The target is the Activator of Hsp90 ATPase homologue 1/2-like C-terminal domain-containing protein from Pseudomonadota.

Target sequence: MENSKNSEDGQGSQGSQGSEASSPQERPSVNFIRHYKAPPEKVWRAWTDPQALVRWFGPDPESVVSVADLDVRVGGRYHIRFGAPGGEVHDVSGVYQEVVPSEKLVFSWAWKSTPERVSQVTVMLRPWDGGTKLIFVHEKFFDQAARDSHNQGWTGAFARLDLLFT

Starting minibinder sequence: SLSPEEARIILIIAKKKKIKKYIDRIKALYRELGKHKKGSPKAFGAEDMIDLVKEKAMIDTKDLSDAEA

All structures and outcomes here are computed predictions, with no binding measurements behind them.

Trial 1. Could you check whether the binder mutation E55T is predicted to give the target a stronger partner than the starting design?

Result: Yes, a much stronger partner is predicted. Glu55, in the binder's second helix, lies against target Met124. With threonine there, the binder shifts and position 55 rests on target Ile135 instead. Both are nonpolar strand residues, so a small, neutral side chain with a methyl group probably suits this surface better than a carboxylate that prefers water. The E55T design becomes the baseline.

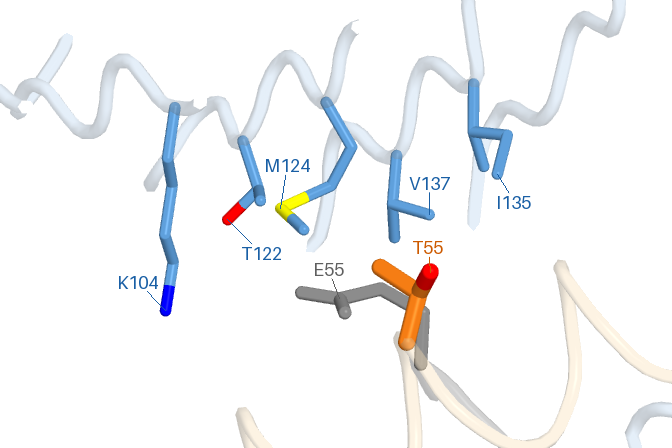
E55T, with the old side chain in gray, the new one in orange, and target Met124, Ile135 and their neighbors in blue. In every panel, a dashed line is a polar contact in that particular model; some don't hold up in repeat predictions, and the text doesn't count them.

Trial 2. Is predicted binding lost with D60A?

Result: No, a large gain is predicted. Binder Asp60, also in the second helix, sits close to target Glu139, placing negative charge beside negative charge. Alanine makes no lasting contact with the target, so the likely benefit is relief from that repulsion. The binder also repositions, and its Leu52 picks up packing against target Ile33. D60A joins E55T in the baseline.

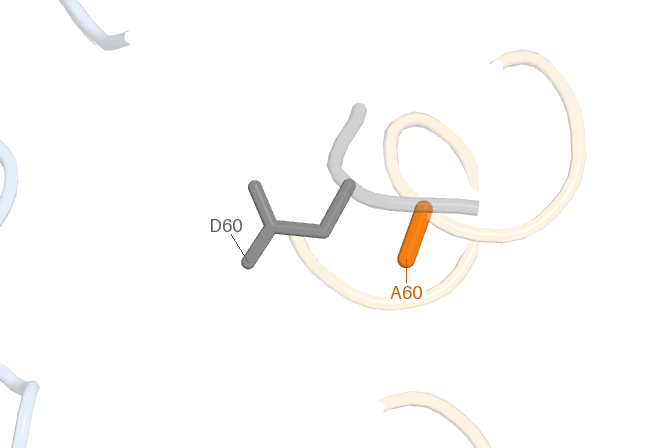
D60A, with the earlier binder overlaid on the new pose and no target residue near enough to draw.

Trial 3. Is modeled binding to the target worse or better with L52E?

Result: Far worse, in the prediction. Leu52, in the binder's second helix, nestles against target Asn31 and Ile33. Glutamate keeps the Asn31 contact but loses Ile33, and as the binder moves, its Lys56 gives up a hydrogen bond to target Ser29. A charged group is probably a poor cover for the hydrocarbon side chain of Ile33. The baseline keeps Leu52.

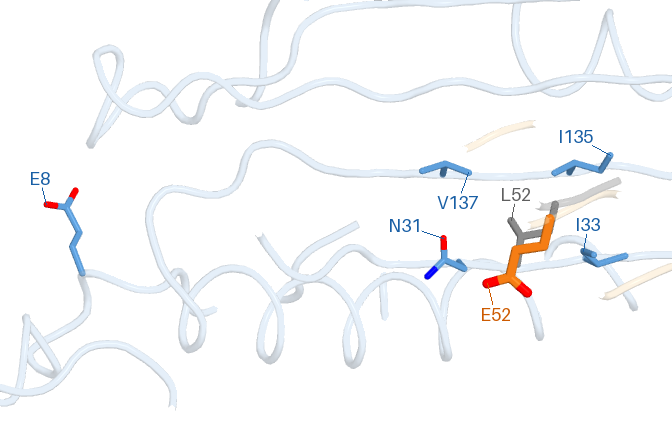
L52E beside target Asn31, Ile33, Ile135 and Val137.

Trial 4. Does L52K undermine what the baseline is predicted to do well against the target?

Result: Yes, it severely undermines predicted binding. Whereas leucine fits against target Asn31 and Ile33, the lysine variant cannot be placed reliably on the target, so its contacts are unknown. Since both charges fare badly at position 52, the trouble seems to be the loss of a fitting nonpolar side chain, whatever the sign of its replacement. The mutation is dropped.

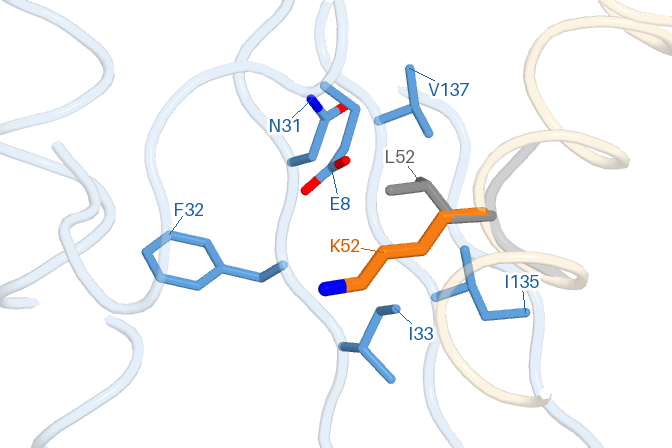
L52K overlaid on the baseline pose, among target residues including Asn31, Phe32 and Ile33.

Trial 5. How would you characterize the combined impact of R25L and A28K on the modeled bound state?

Result: Its predicted stability is essentially unaltered. Both positions are in the binder's first helix, and neither holds a persistent target contact before or after mutation, which may be why such different chemistry is tolerated. Binder Ile59 stops touching target Glu139, at no evident net cost. Neither mutation is carried forward.

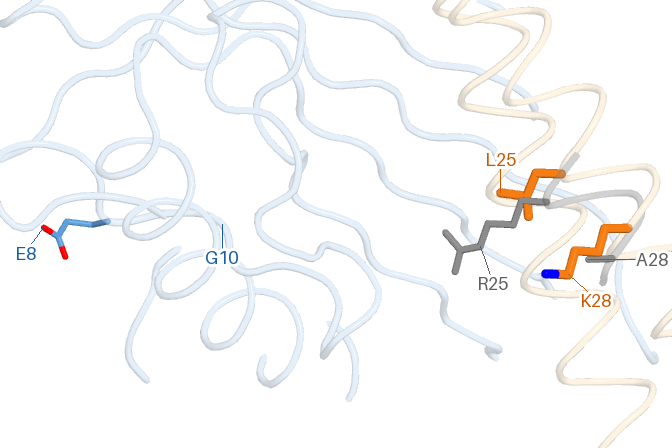
R25L and A28K, shown with target Glu8 and Gly10.

Trial 6. Is A28K alone expected to give the target a stronger partner than the baseline?

Result: No, a roughly equivalent one is expected. The binder settles differently, but neither alanine nor the longer, positive lysine engages the target consistently. The added charge apparently has nothing to pair with across the interface. The baseline retains Ala28.

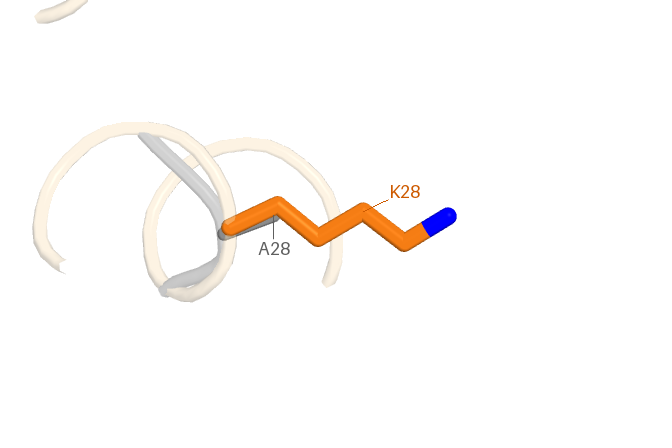
A28K, with the baseline binder superimposed on the new pose and no target residue within drawing range.

Trial 7. Does the prediction show binding lost with L52G?

Result: Yes, predicted binding declines steeply, and no dependable bound arrangement emerges. Glycine removes the side chain that lies on target Asn31 and Ile33, and its flexibility may also loosen the helix. Because this replacement is uncharged, it supports the idea that all three substitutions at position 52 suffer from missing leucine's packing. Leu52 stays.

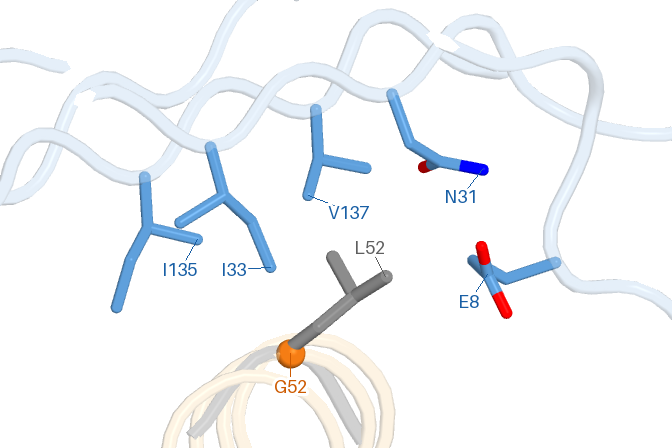
L52G placed on the baseline pose, near target Asn31, Ile33, Ile135 and Val137.

Trial 8. Is computed binding worse or better with D48Q?

Result: It is computed to be worse. Asp48, in the binder's second helix, touches target Ile33, hydrogen bonds to His35 and forms a salt bridge with Lys133. Neutral glutamine still touches Ile33, but it loses His35 and offers Lys133 only a hydrogen bond. The binder shifts as well, and its Asp51, Leu52 and Lys56 lose their packing on target Ile135, Ile33 and Val137, respectively. Aspartate's charge and short reach may therefore help seat the whole helix. The baseline is unchanged.

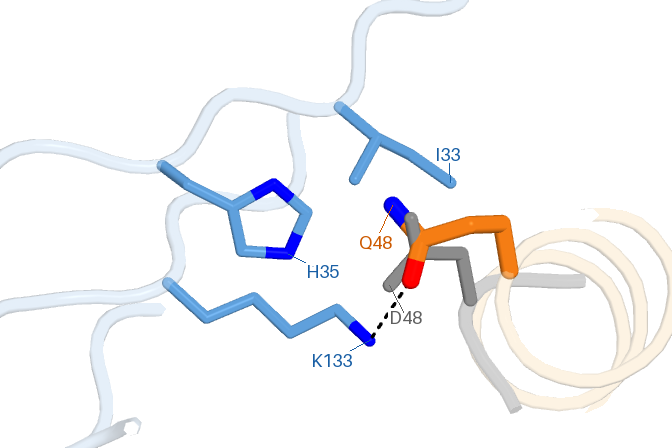
D48Q with target Ile33, His35 and Lys133.

Trial 9. Do Y22A and D48Y together undermine the baseline's predicted hold on the target?

Result: Yes, the predicted hold is far weaker, and the binder's placement becomes uncertain. A bulky, neutral tyrosine cannot reproduce the salt bridge from binder Asp48 to target Lys133, making D48Y a plausible cause. However, Tyr22 could support the binder's own fold from the first helix despite having no regular target contact, so the blame cannot be assigned to either mutation alone. Both are discarded.

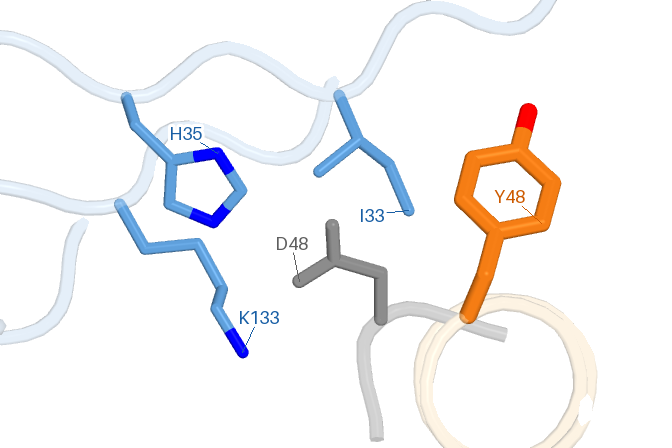
The D48Y mutation of this pair, beside target Ile33, His35 and Lys133.

Trial 10. What impact does R25H have on the computed bound state?

Result: The bound state is predicted to be about as stable as before. A long, positive side chain in the first helix gives way to a compact, mostly neutral ring, and neither maintains contact with the target. Arginine's charge thus seems to contribute little here. The baseline keeps Arg25.

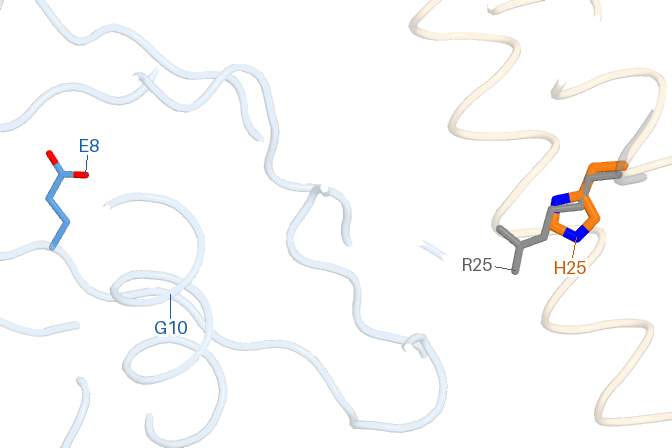
R25H, shown with target Glu8 and Gly10.

Trial 11. Could you work out whether G39N makes a stronger predicted partner than the baseline?

Result: No, the predicted partner is about equivalent. Position 39 lies in a binder loop and has no sustained target contact as either glycine or asparagine. Asparagine can adopt some of the backbone shapes common for glycine, which may help the loop accept it. The mutation is not kept.

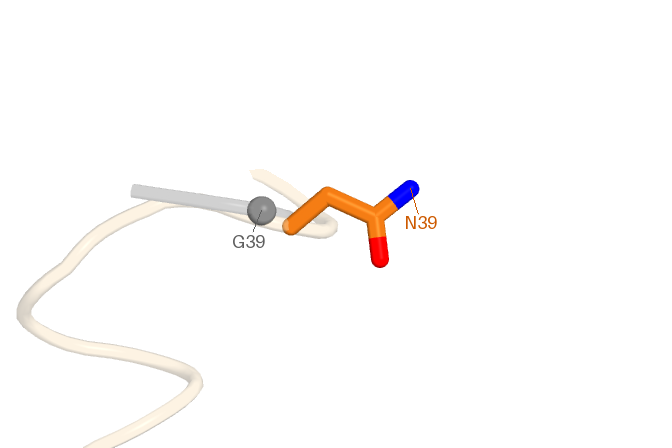
G39N, with no target residue close enough to appear.

Trial 12. Is modeled binding lost with R25I?

Result: No, it is predicted to be preserved. Isoleucine, like arginine, finds no stable partner on the target. The binder adjusts its position and its Lys56 gains a hydrogen bond to target Asn31, but an extra contact need not bring an overall advantage. Position 25 appears indifferent to the side chains tried, and the baseline stands.

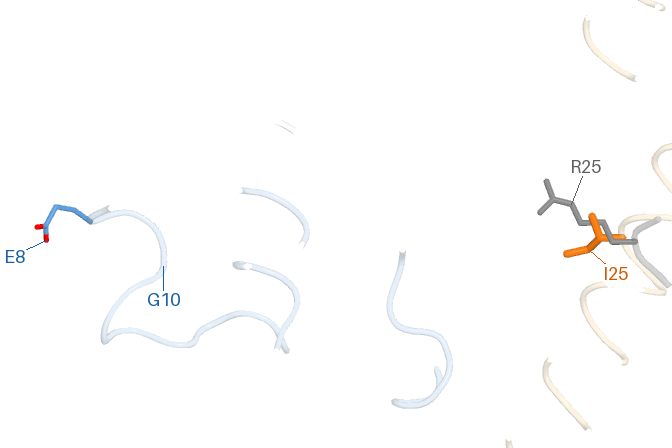
R25I, shown with target Glu8 and Gly10.

Trial 13. Should binding be expected to get worse or better with D48K?

Result: It is expected to get far worse, with no trustworthy placement of the binder. Asp48 pairs with target Lys133 and hydrogen bonds to target His35, whereas lysine would bring a longer side chain and a like charge toward Lys133. Repulsion is a reasonable inference, and it fits the milder loss seen when glutamine removes the charge without reversing it. Asp48 is retained.

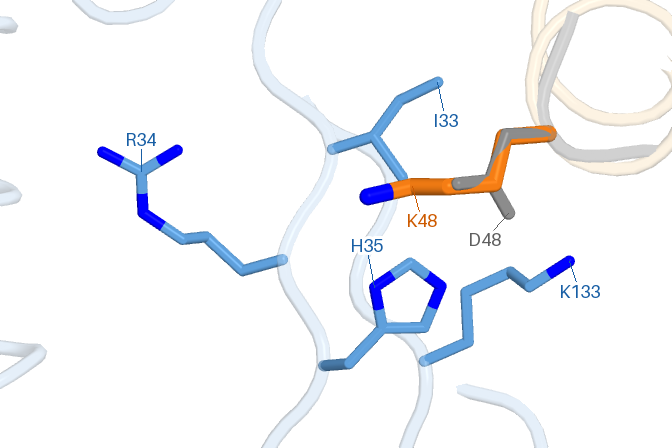
D48K superimposed on the baseline pose, with target Ile33, Arg34, His35 and Lys133.

Trial 14. Does K56I undermine what the baseline achieves in the modeled complex?

Result: Yes, predicted binding suffers greatly. In the baseline, Lys56 of the second helix forms a salt bridge with target Asp9, hydrogen bonds to Ser29 and leans on Val137. Isoleucine could supply nonpolar surface, but it lacks lysine's reach and charged tip. Losing those polar interactions is a likely explanation, although the variant's position is too uncertain to read its contacts. Lys56 stays.

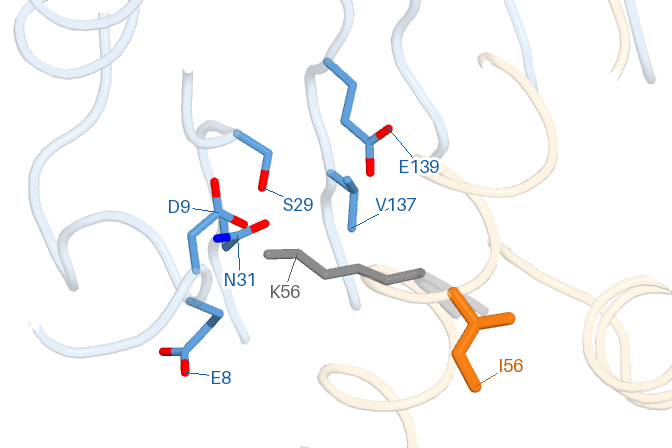
K56I overlaid on the baseline pose, with target residues including Asp9, Ser29 and Val137.

Trial 15. How would you describe the effect of D51M on the predicted bound state?

Result: The bound state is predicted to be destabilized. Asp51, in the binder's second helix, makes salt bridges with target Arg126 and Lys133 while touching Ile135. Methionine lies against Arg126 and Ile135 but cannot pair with a charge, and its packing apparently fails to make up the difference. The mutation is set aside.

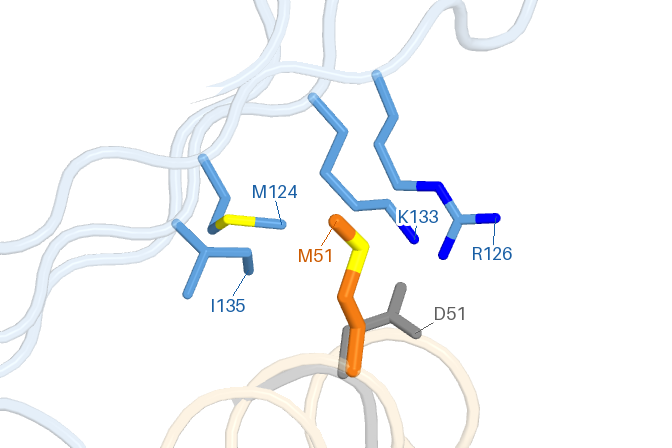
D51M among target Met124, Arg126, Lys133 and Ile135.

Trial 16. Is D51F predicted to give the target a stronger partner than the baseline?

Result: No, a weaker one is predicted. The phenylalanine ring spreads across target Met124, Arg126, Lys133 and Ile135, and in the shifted complex binder Leu52 also reaches Ile135. Yet the salt bridges are gone, as they are with methionine. Together these variants suggest that this positive patch rewards a complementary charge more than broader packing. The baseline keeps Asp51.

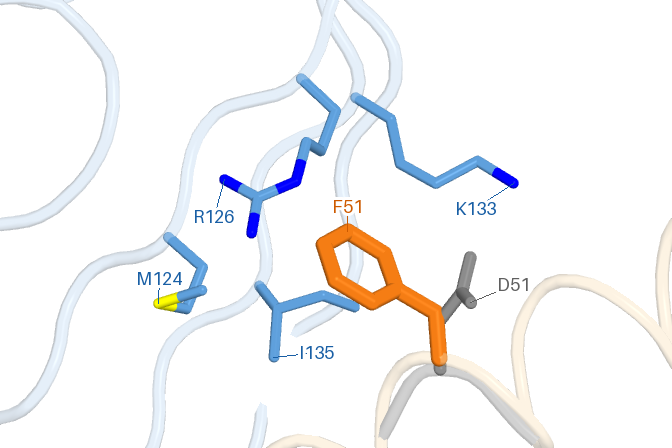
D51F among target Met124, Arg126, Lys133 and Ile135.

Trial 17. Is computed binding lost with K15L and K18L together?

Result: No, computed binding improves. In the binder's first helix, Lys15 has no consistent target contact and Lys18 only grazes target Glu139. After mutation, Leu18 rests against Arg27 in a target loop, and Leu15 just brushes the same residue. The binder shifts, its Asp63 gains a salt bridge with Arg27, and its Ile59 loses contact with target Glu139. Leucine can lie along arginine's hydrocarbon stem, and removing the lysine charges may let Arg27 approach. Neither mutation is tested alone, so the credit belongs to the pair, and both enter the baseline.

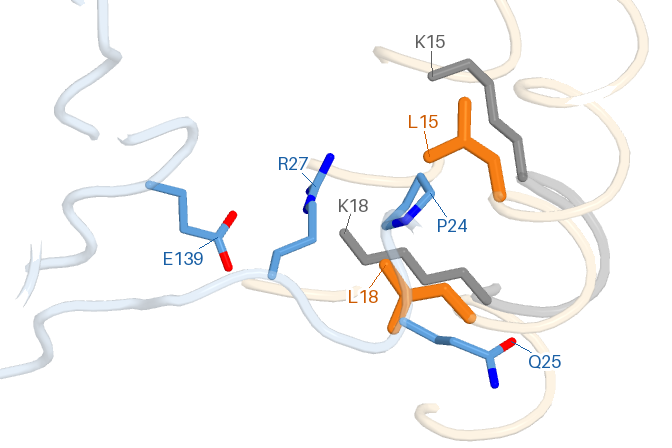
K15L and K18L with target Pro24, Gln25, Arg27 and Glu139.

The best design overall carries K15L, K18L, E55T and D60A. It is predicted to bind far better than the start, and its interface is modeled with confidence.

Final sequence: SLSPEEARIILIIALKKLIKKYIDRIKALYRELGKHKKGSPKAFGAEDMIDLVKTKAMIATKDLSDAEA

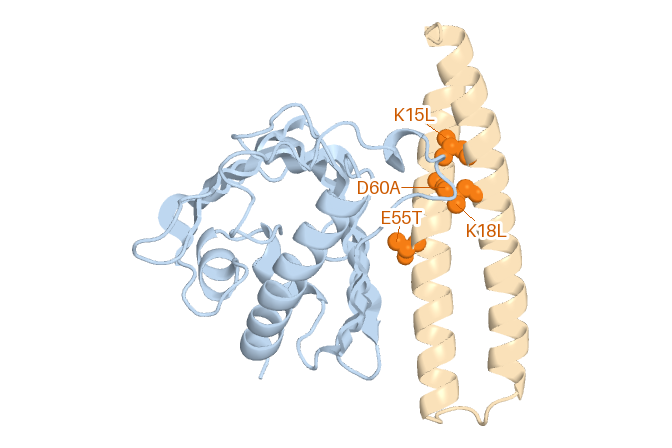
The whole final complex, with the target in pale blue, the binder in pale orange and the side chains that differ from the start as orange spheres.

The predictions favor a binder whose second helix covers the target's strands with nonpolar or small neutral side chains. Binder Leu52 lies on target Asn31 and Ile33, Thr55 on Ile135, Met58 on Lys104 and Met124, and Ile59 on Thr122 and Val137, although positions 58 and 59 are not varied here. Around this center they favor complementary charges: binder Asp48 facing target His35 and Lys133, Asp51 facing Lys133, and the untested Asp63 facing Arg27 and Lys140. Lysine is preferred over isoleucine at binder position 56, even though its remaining contact in the final complex is packing on target Val137. In the first helix, leucines at 15 and 18 are favored as a pair beside target Arg27.

The predictions disfavor a charged residue or glycine at binder position 52, glutamate at 55, giving up the negative charge at 48 or 51, and an aspartate at 60 next to target Glu139, where alanine suffices. The changes tried at binder positions 25, 28 and 39, which do not steadily engage the target, make little predicted difference.